The target is the fluoride-specific ion channel FluC from Streptomyces.

Target sequence: MITLLAVGAAAAVGAVARYVLDQYVQYRRPGLFPRGTWLINITGSYVLGIVMGLGARHGLSDQAVHIAGVGFCGAYTTFSTFSYELVHLREKGQVRKFLLYGASSLVVGLSAAAAGLAIGSF

Starting binder sequence: DLRELALLVIRRKRRDARRQVRRYRREHPGSPENARLFERLNEFGTRISLRLLAEFPDNPFVVVVAQVFA

Backbone model:
């Protein structure tokens, strides 16, 4: 009961953080390239990697891993928004931005997750 | 356990993505090709996530990657 409530609260915080950061980034750097979602997913992958590494190597409690990883990072990262942004760029005929956003999100995101895992496991 | 919680996250994200696709279809009735692409991308992400968890359930890196694709 208490762990489920804590995971739910962390998910609410993650969702709010994603929304606020996306709005802030788009306000400061408006454009067709979705910089907000790009940064959010990359930073979220890095944090999740760290959390998982700490859990695997340094004995971070299962409860902390569930709250931070499943709750916060789960709601903070978003593949469906990423997918929407890809469709949006294709709809606008922005082939270069479509390819750049898709490829960089995957490459940098996976690299960030690996880096986070390496750092958490160190 | 960690695999079960990751599956719960993936299932919730799958439901949310399906809801978003249905909303997109309602709001863009003249663009069925874009709606289909949006649906296919989300389903592809879910399929990759579930496959990775099934094949590598104890690898922390794979669990991280699986959640990102959902």
């Amino acid at each position: 009961m208490i762990t489920l409530l804590a995971v739910g609260a962390a998910a609410a915080v993650g969702a709010v953080a994603r929304y606020v950061l996306d709005q802030y980034v788009q306000y400061r750097r408006p454009g067709l390239f979705p910089r907000g979602t790009w940064l959010i997913n990359i930073t979220g992958s890095y944090v999740l990697g760290i959390v998982m590494g700490l859990g695997a190597r340094h004995g971070l409690s299962d409860q902390a891993v569930h709250i931070a990883g499943v709750g916060f990072c789960g709601a903070y990262t978003t593949f469906s928004t990423f997918s929407y942004e890809l469709v949006h760029l294709r709809e606008k005929g922005q082939v270069r931005k479509f390819l750049l956003y898709g490829a960089s999100s995957l490459v940098v995101g996976l690299s960030a997750a690996a880096a986070g895992l390496a750092i958490g496991s160190f | 356990d960690l695999r079960e919680l990751a599956l719960l996250v993936i299932r919730r994200k799958r439901r949310d993505a399906r809801r978003q696709v249905r909303r997109y279809r309602r709001e863009h009735p003249g663009s069925p090709e874009n709606a289909r692409l949006f649906e296919r991308l989300n389903e592809f992400g879910t399929r990759i996530s579930l496959r990775l968890l099934a094949e590598f359930p104890d690898n922390p890196f794979v669990v991280v990657v699986a959640q990102v694709f959902a």

All structures and binding effects described here come from calculation, not from experiment.

## Variant 1

Binder Tyr24 to Leu, combined with Ala70 to Leu, is predicted to be severely damaging. Tyr24 lies against target Tyr84 and Val87, while Ala70 only grazes target Phe79. The variant cannot be placed reliably on the target, and the effects of the two mutations cannot be separated.

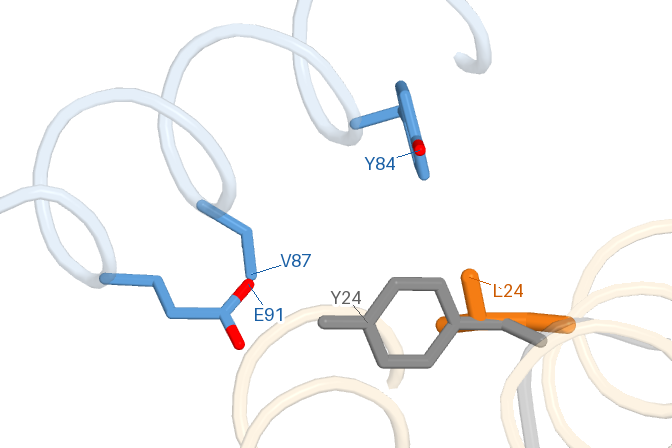
Tyr24 to Leu near target Tyr84, Val87 and Glu91, with the old side chain gray, the new one orange and target residues blue. The close-ups each come from a single predicted structure, whose polar contacts are dashed; some don't hold up in repeat predictions, and the text doesn't count them.

## Variant 2

With Phe69 to Lys, predicted binding is weaker. The phenylalanine, in the binder's third helix, rests on target Leu106. The variant's placement is uncertain, but a flexible, charged side chain plausibly suits this nonpolar spot poorly.

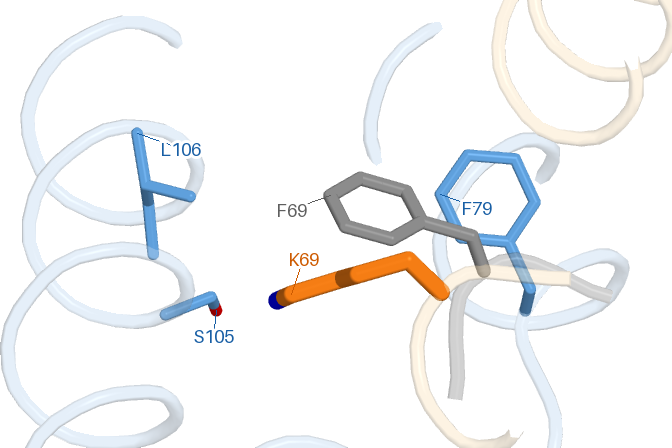
Phe69 to Lys, with target Phe79, Ser105 and Leu106.

## Variant 3

Val68 to Tyr is predicted to be tolerated. Valine touches target Ser45, whereas tyrosine reaches target Leu106, Gly109 and Leu110 and hydrogen-bonds to the Ser105 backbone. The added contacts bring no clear gain, and the parent sequence keeps valine.

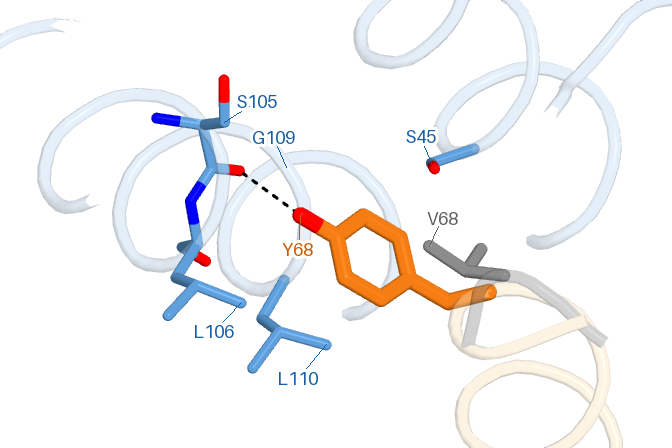
Val68 to Tyr, with target Ser45, Ser105, Leu106, Gly109 and Leu110.

## Variant 4

The calculation disfavors Phe38 to His. From the second helix, Phe38 covers target Ser83, Tyr84 and Val87. No dependable arrangement emerges with histidine, which may be too polar for this patch.

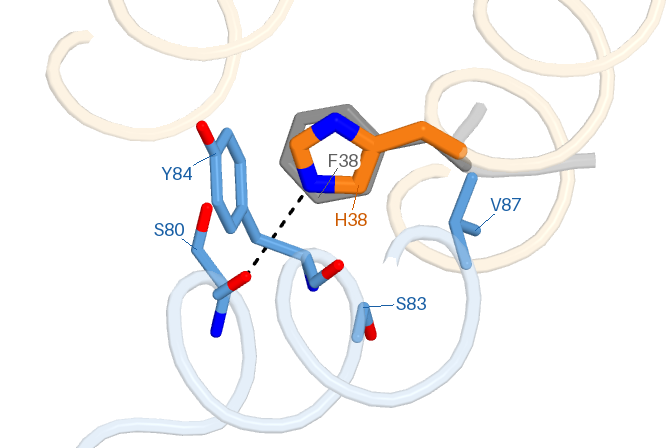
Phe38 to His, with target Ser80, Ser83, Tyr84 and Val87.

## Variant 5

Arg12 to Ile leaves predicted binding about the same. The arginine only brushes target Ala11, and isoleucine finds no lasting partner. Binder Lys13 loses its hydrogen bond to the target's Thr77 backbone at little apparent cost. Arg12 stays.

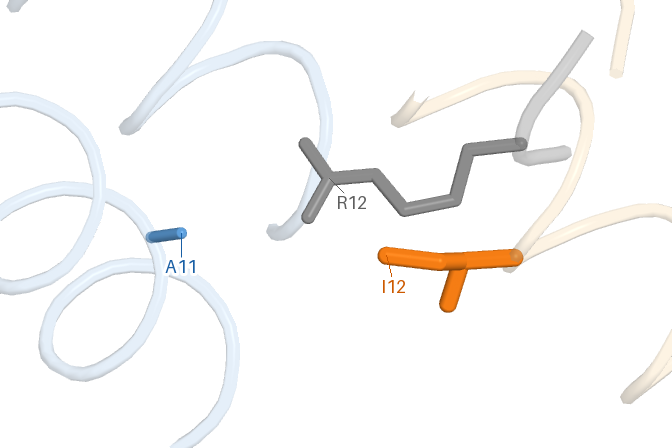
Arg12 to Ile, with target Ala11.

## Variant 6

Gln20 to Thr is predicted to destabilize the complex. Glutamine hydrogen-bonds to target Ser80, which the shorter threonine hardly reaches, and binder Asn42 loses contact with the same serine. This position seems to need length as well as polarity.

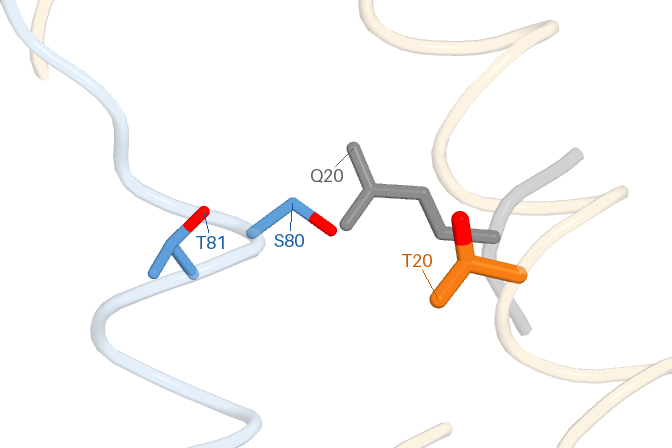
Gln20 to Thr, with target Ser80 and Thr81.

## Variant 7

Ala6 to Val is expected to give a much stronger binder, and this becomes the parent sequence. Alanine in this first-helix position has no steady contact, and valine just grazes target Val70. Binder Pro60 gains target Leu117, while binder Val9 leaves target Val70. These small shifts do not explain so large an effect.

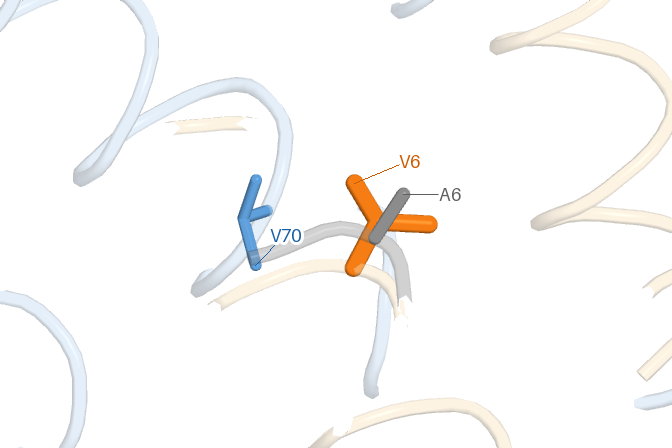
Ala6 to Val, with target Val70.

## Variant 8

Together, Leu41 to Ala and Phe61 to Tyr are strongly disfavored by the calculation. Leu41 sits against target Ser83 and Leu86, whereas alanine makes only glancing contact with Phe79 and Ser83. Phe61 lies on target Ala113, Ala114 and Leu117, but tyrosine ends up at Met52 and Ala56. Binder Lys13 also loses its hydrogen bonds to target Thr77. Lost bulk at 41, an added hydroxyl at 61, or both could be responsible.

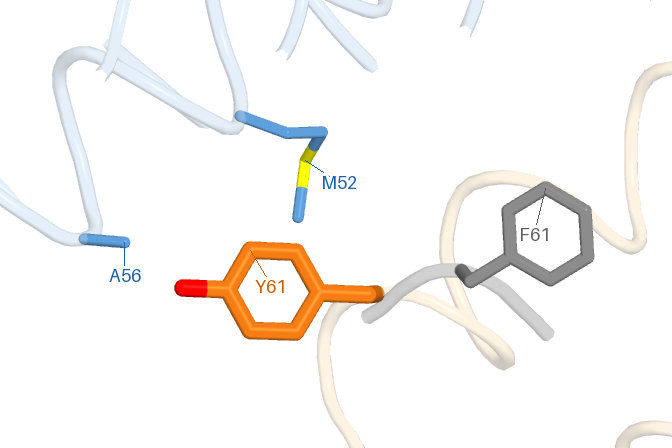
Phe61 to Tyr, with target Met52 and Ala56 and the old binder superimposed on the new pose.

## Variant 9

Phe38 to Val with Leu41 to Ile is predicted to be advantageous, and both mutations enter the parent sequence. Valine retains the ring's contacts with target Ser83, Tyr84 and Val87, while isoleucine keeps Ser83 and exchanges Leu86 for Phe79. Binder Val9 and Arg12 gain target Gly74 and Ala75, respectively, though binder Gln20 now touches target Ser80 without a hydrogen bond. The compact, branched pair may seat the helices better, but neither mutation can be credited alone.

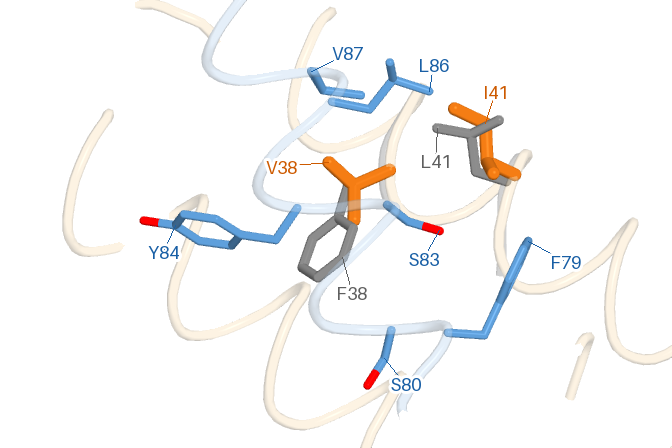
Phe38 to Val and Leu41 to Ile, with target Phe79, Ser83, Tyr84, Leu86 and Val87.

## Variant 10

Predicted binding is far weaker with Gln67 to Gly. Glutamine fits against target Leu48 and Gly74 and hydrogen-bonds to the Gly69 backbone. Glycine keeps none of this and may also loosen the third helix. Binder Leu5, Val9 and Arg12 lose contacts too, suggesting a wider disturbance.

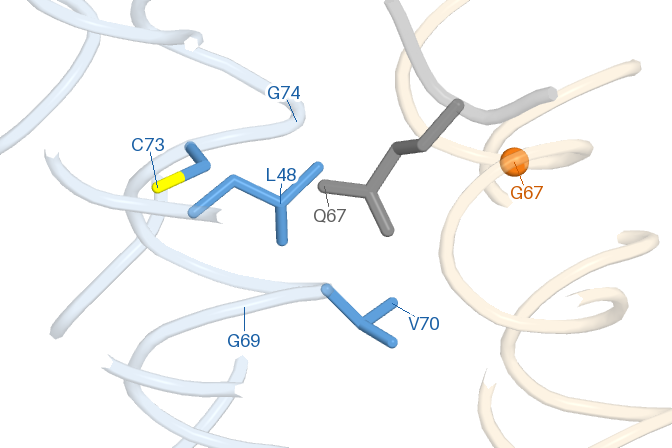
Gln67 to Gly, with target Leu48, Gly69, Val70, Cys73 and Gly74.

## Variant 11

Ile41 to Asn is expected to make a weaker binder. Asparagine still touches target Phe79 and Ser83 and adds a hydrogen bond to the serine, while binder Asn34 loses one to target Glu91. The new bond probably does not repay the cost of burying an amide beside an aromatic ring.

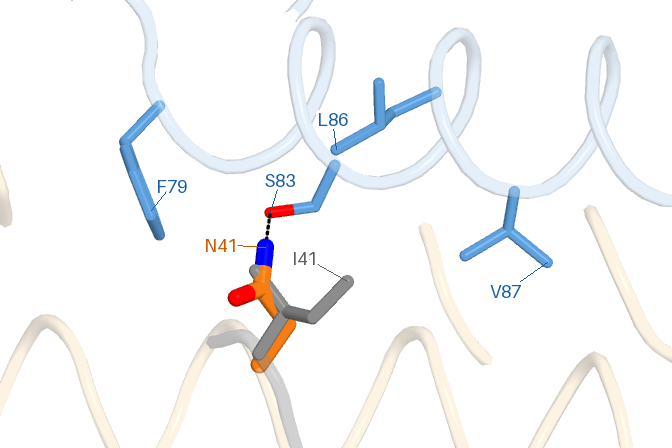
Ile41 to Asn, with target Phe79, Ser83, Leu86 and Val87.

## Variant 12

Phe69 to His is predicted to stabilize the complex and joins the parent sequence. Phenylalanine contacts target Leu106 and Leu110, whereas histidine lies against target Phe79. A small, probably neutral ring may pair with that aromatic neighbor in a way the lysine of variant 2 cannot.

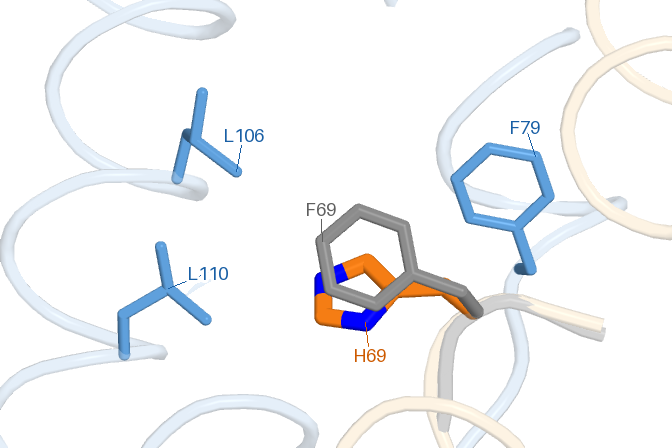
Phe69 to His, with target Phe79, Leu106 and Leu110.

## Variant 13

Lys13 to Leu is predicted to be highly damaging. Lysine hydrogen-bonds to Thr77 in a target loop, while leucine cannot donate such a bond and makes no steady contact. Binder Val9 also loses target Gly74, so the lysine may help anchor the first helix.

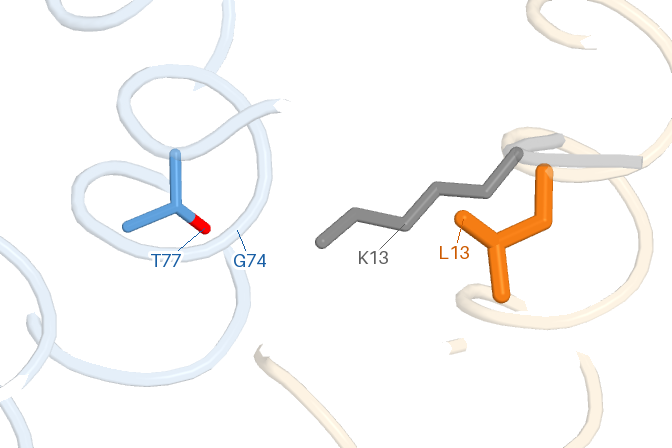
Lys13 to Leu, with target Gly74 and Thr77.

## Variant 14

The calculation is indifferent to Leu5 to Tyr paired with Asn34 to Ser. Tyrosine keeps leucine's contacts with target His66 and Val70 and adds Leu4 and Val7. Serine gives up asparagine's hydrogen bonds to target Arg90 and Glu91, and only skims Val87. Gain and loss may cancel, or both may be small. Neither mutation is kept.

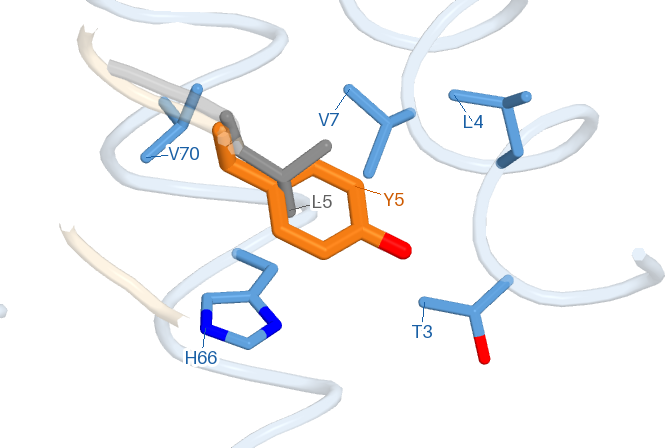
Leu5 to Tyr, with target Leu4, Val7, His66 and Val70.

## Variant 15

Phe61 to Asp is expected to yield a much weaker binder. Phenylalanine covers target Ala113, Ala114 and Leu117, but aspartate touches only Met52, and binder Leu5 comes away from target His66 and Val70. A carboxylate is likely a poor match for the nonpolar patch the ring occupied.

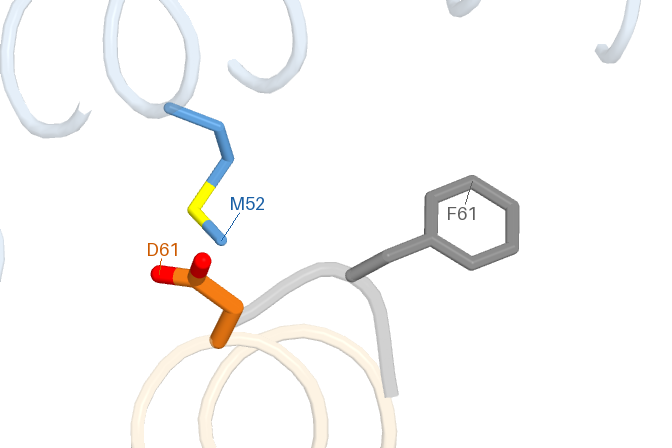
Phe61 to Asp, with target Met52 and the old binder superimposed on the new pose.

## Variant 16

Arg12 to Lys is predicted to be tolerated, without improving on the parent sequence. Arginine now hydrogen-bonds to the target's Gly74 backbone and touches Ala75. Lysine holds neither contact, though binder Lys13 picks up target Gly74. As in variant 5, the arginine looks dispensable.

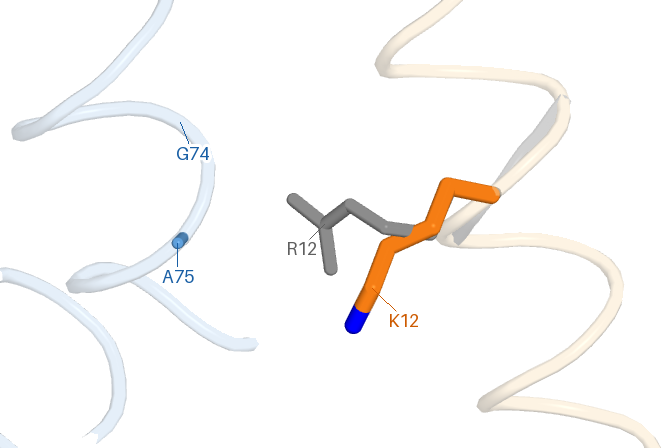
Arg12 to Lys, with target Gly74 and Ala75.

## Variant 17

Predicted binding is essentially unchanged by His28 to Tyr with Val64 to Ile. In the binder's loop, tyrosine keeps target His88 and Glu91 and adds a hydrogen bond to His88, but loses Tyr84. Isoleucine extends valine's contacts with target Leu48 and Met52 to Gly49 and Leu117. Both sites appear to have room for a larger residue, but neither mutation is carried forward.

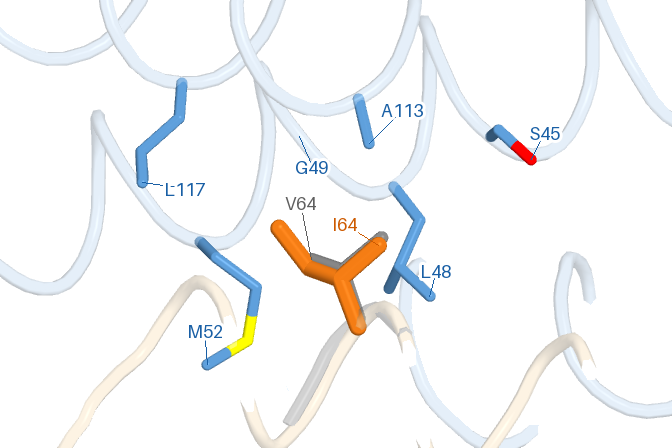
Val64 to Ile, with target Leu48, Gly49, Met52 and Leu117.

## Variant 18

Val38 to Ser with Ala70 to Leu is predicted to destabilize the complex greatly. Of valine's target partners Ser83, Tyr84 and Val87, serine retains only the last, and binder Ile41 and Asn42 lose target Ser83 and Ser80, respectively. Leu70 meets target Gly109, where alanine grazed Phe79. Thinner packing at 38 is a plausible cause, but Leu70 also appears in variant 1 and may contribute.

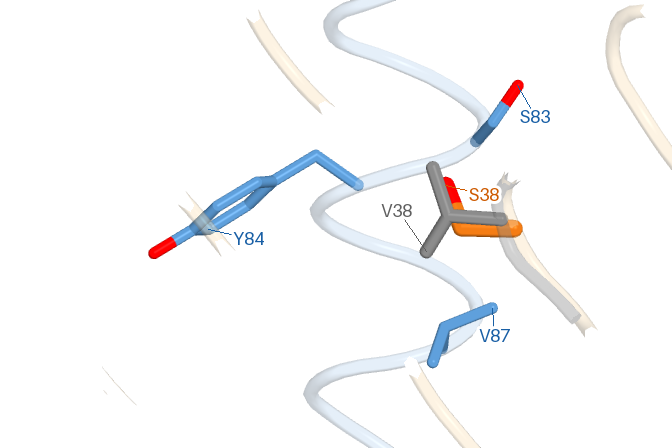
Val38 to Ser, with target Ser83, Tyr84 and Val87.

## Variant 19

The calculation strongly disfavors Ile41 to His combined with Gln67 to Arg. Histidine keeps target Phe79 and Ser83, adds Phe82 and hydrogen-bonds to Ser83. Arginine keeps target Leu48 and the Gly69 backbone bond and adds a bond to the Val70 backbone, but loses Gly74. Binder Val9 and Arg12 also lose their hold on target Gly74. Either larger, polar side chain may fit poorly despite its new bond.

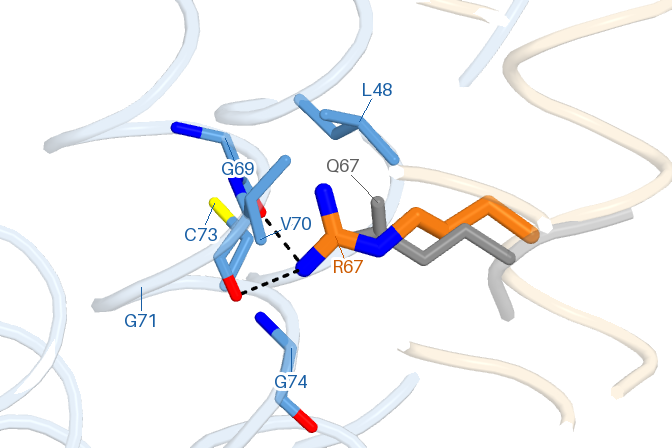
Gln67 to Arg, with target Leu48, Gly69, Val70 and Gly74.

## What the predictions favor

The best design carries Ala6 to Val, Phe38 to Val, Leu41 to Ile and Phe69 to His. It is predicted to bind far more strongly than the starting binder, with a confidently modelled interface.

Final binder sequence: DLRELVLLVIRRKRRDARRQVRRYRREHPGSPENARLVERINEFGTRISLRLLAEFPDNPFVVVVAQVHA

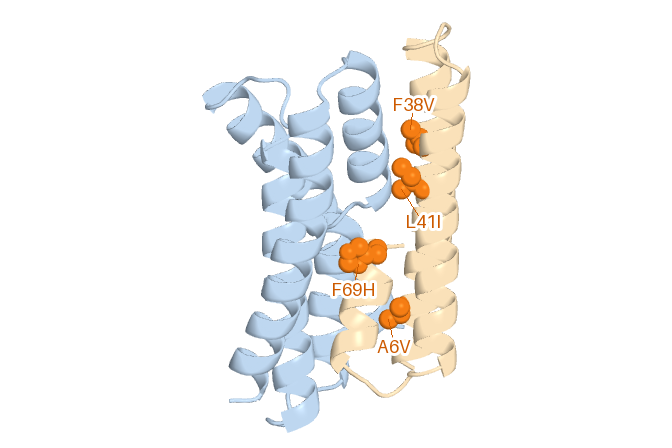
The final complex, with the target pale blue, the binder pale orange and side chains that differ from the start as orange spheres.

The predictions favor nonpolar packing at binder Val38 and Ile41, against the target surface from Phe79 to Val87, and at binder Phe61, over target Ala113, Ala114 and Leu117. They prefer histidine at binder position 69, beside target Phe79, and valine at position 6, although the reason for the latter is unclear.

They also favor long polar side chains at binder Lys13, Gln20 and Gln67, which hydrogen-bond to target Thr77, Thr81 and the Gly69 backbone, respectively, in the final model. Binder positions 12 and 68 are more forgiving.

The changes to avoid are polar replacements at 38 and 41, a charge at 61 or 69, and shortening the side chains at 13, 20 or 67. Extra contacts or hydrogen bonds do not by themselves mean stronger predicted binding.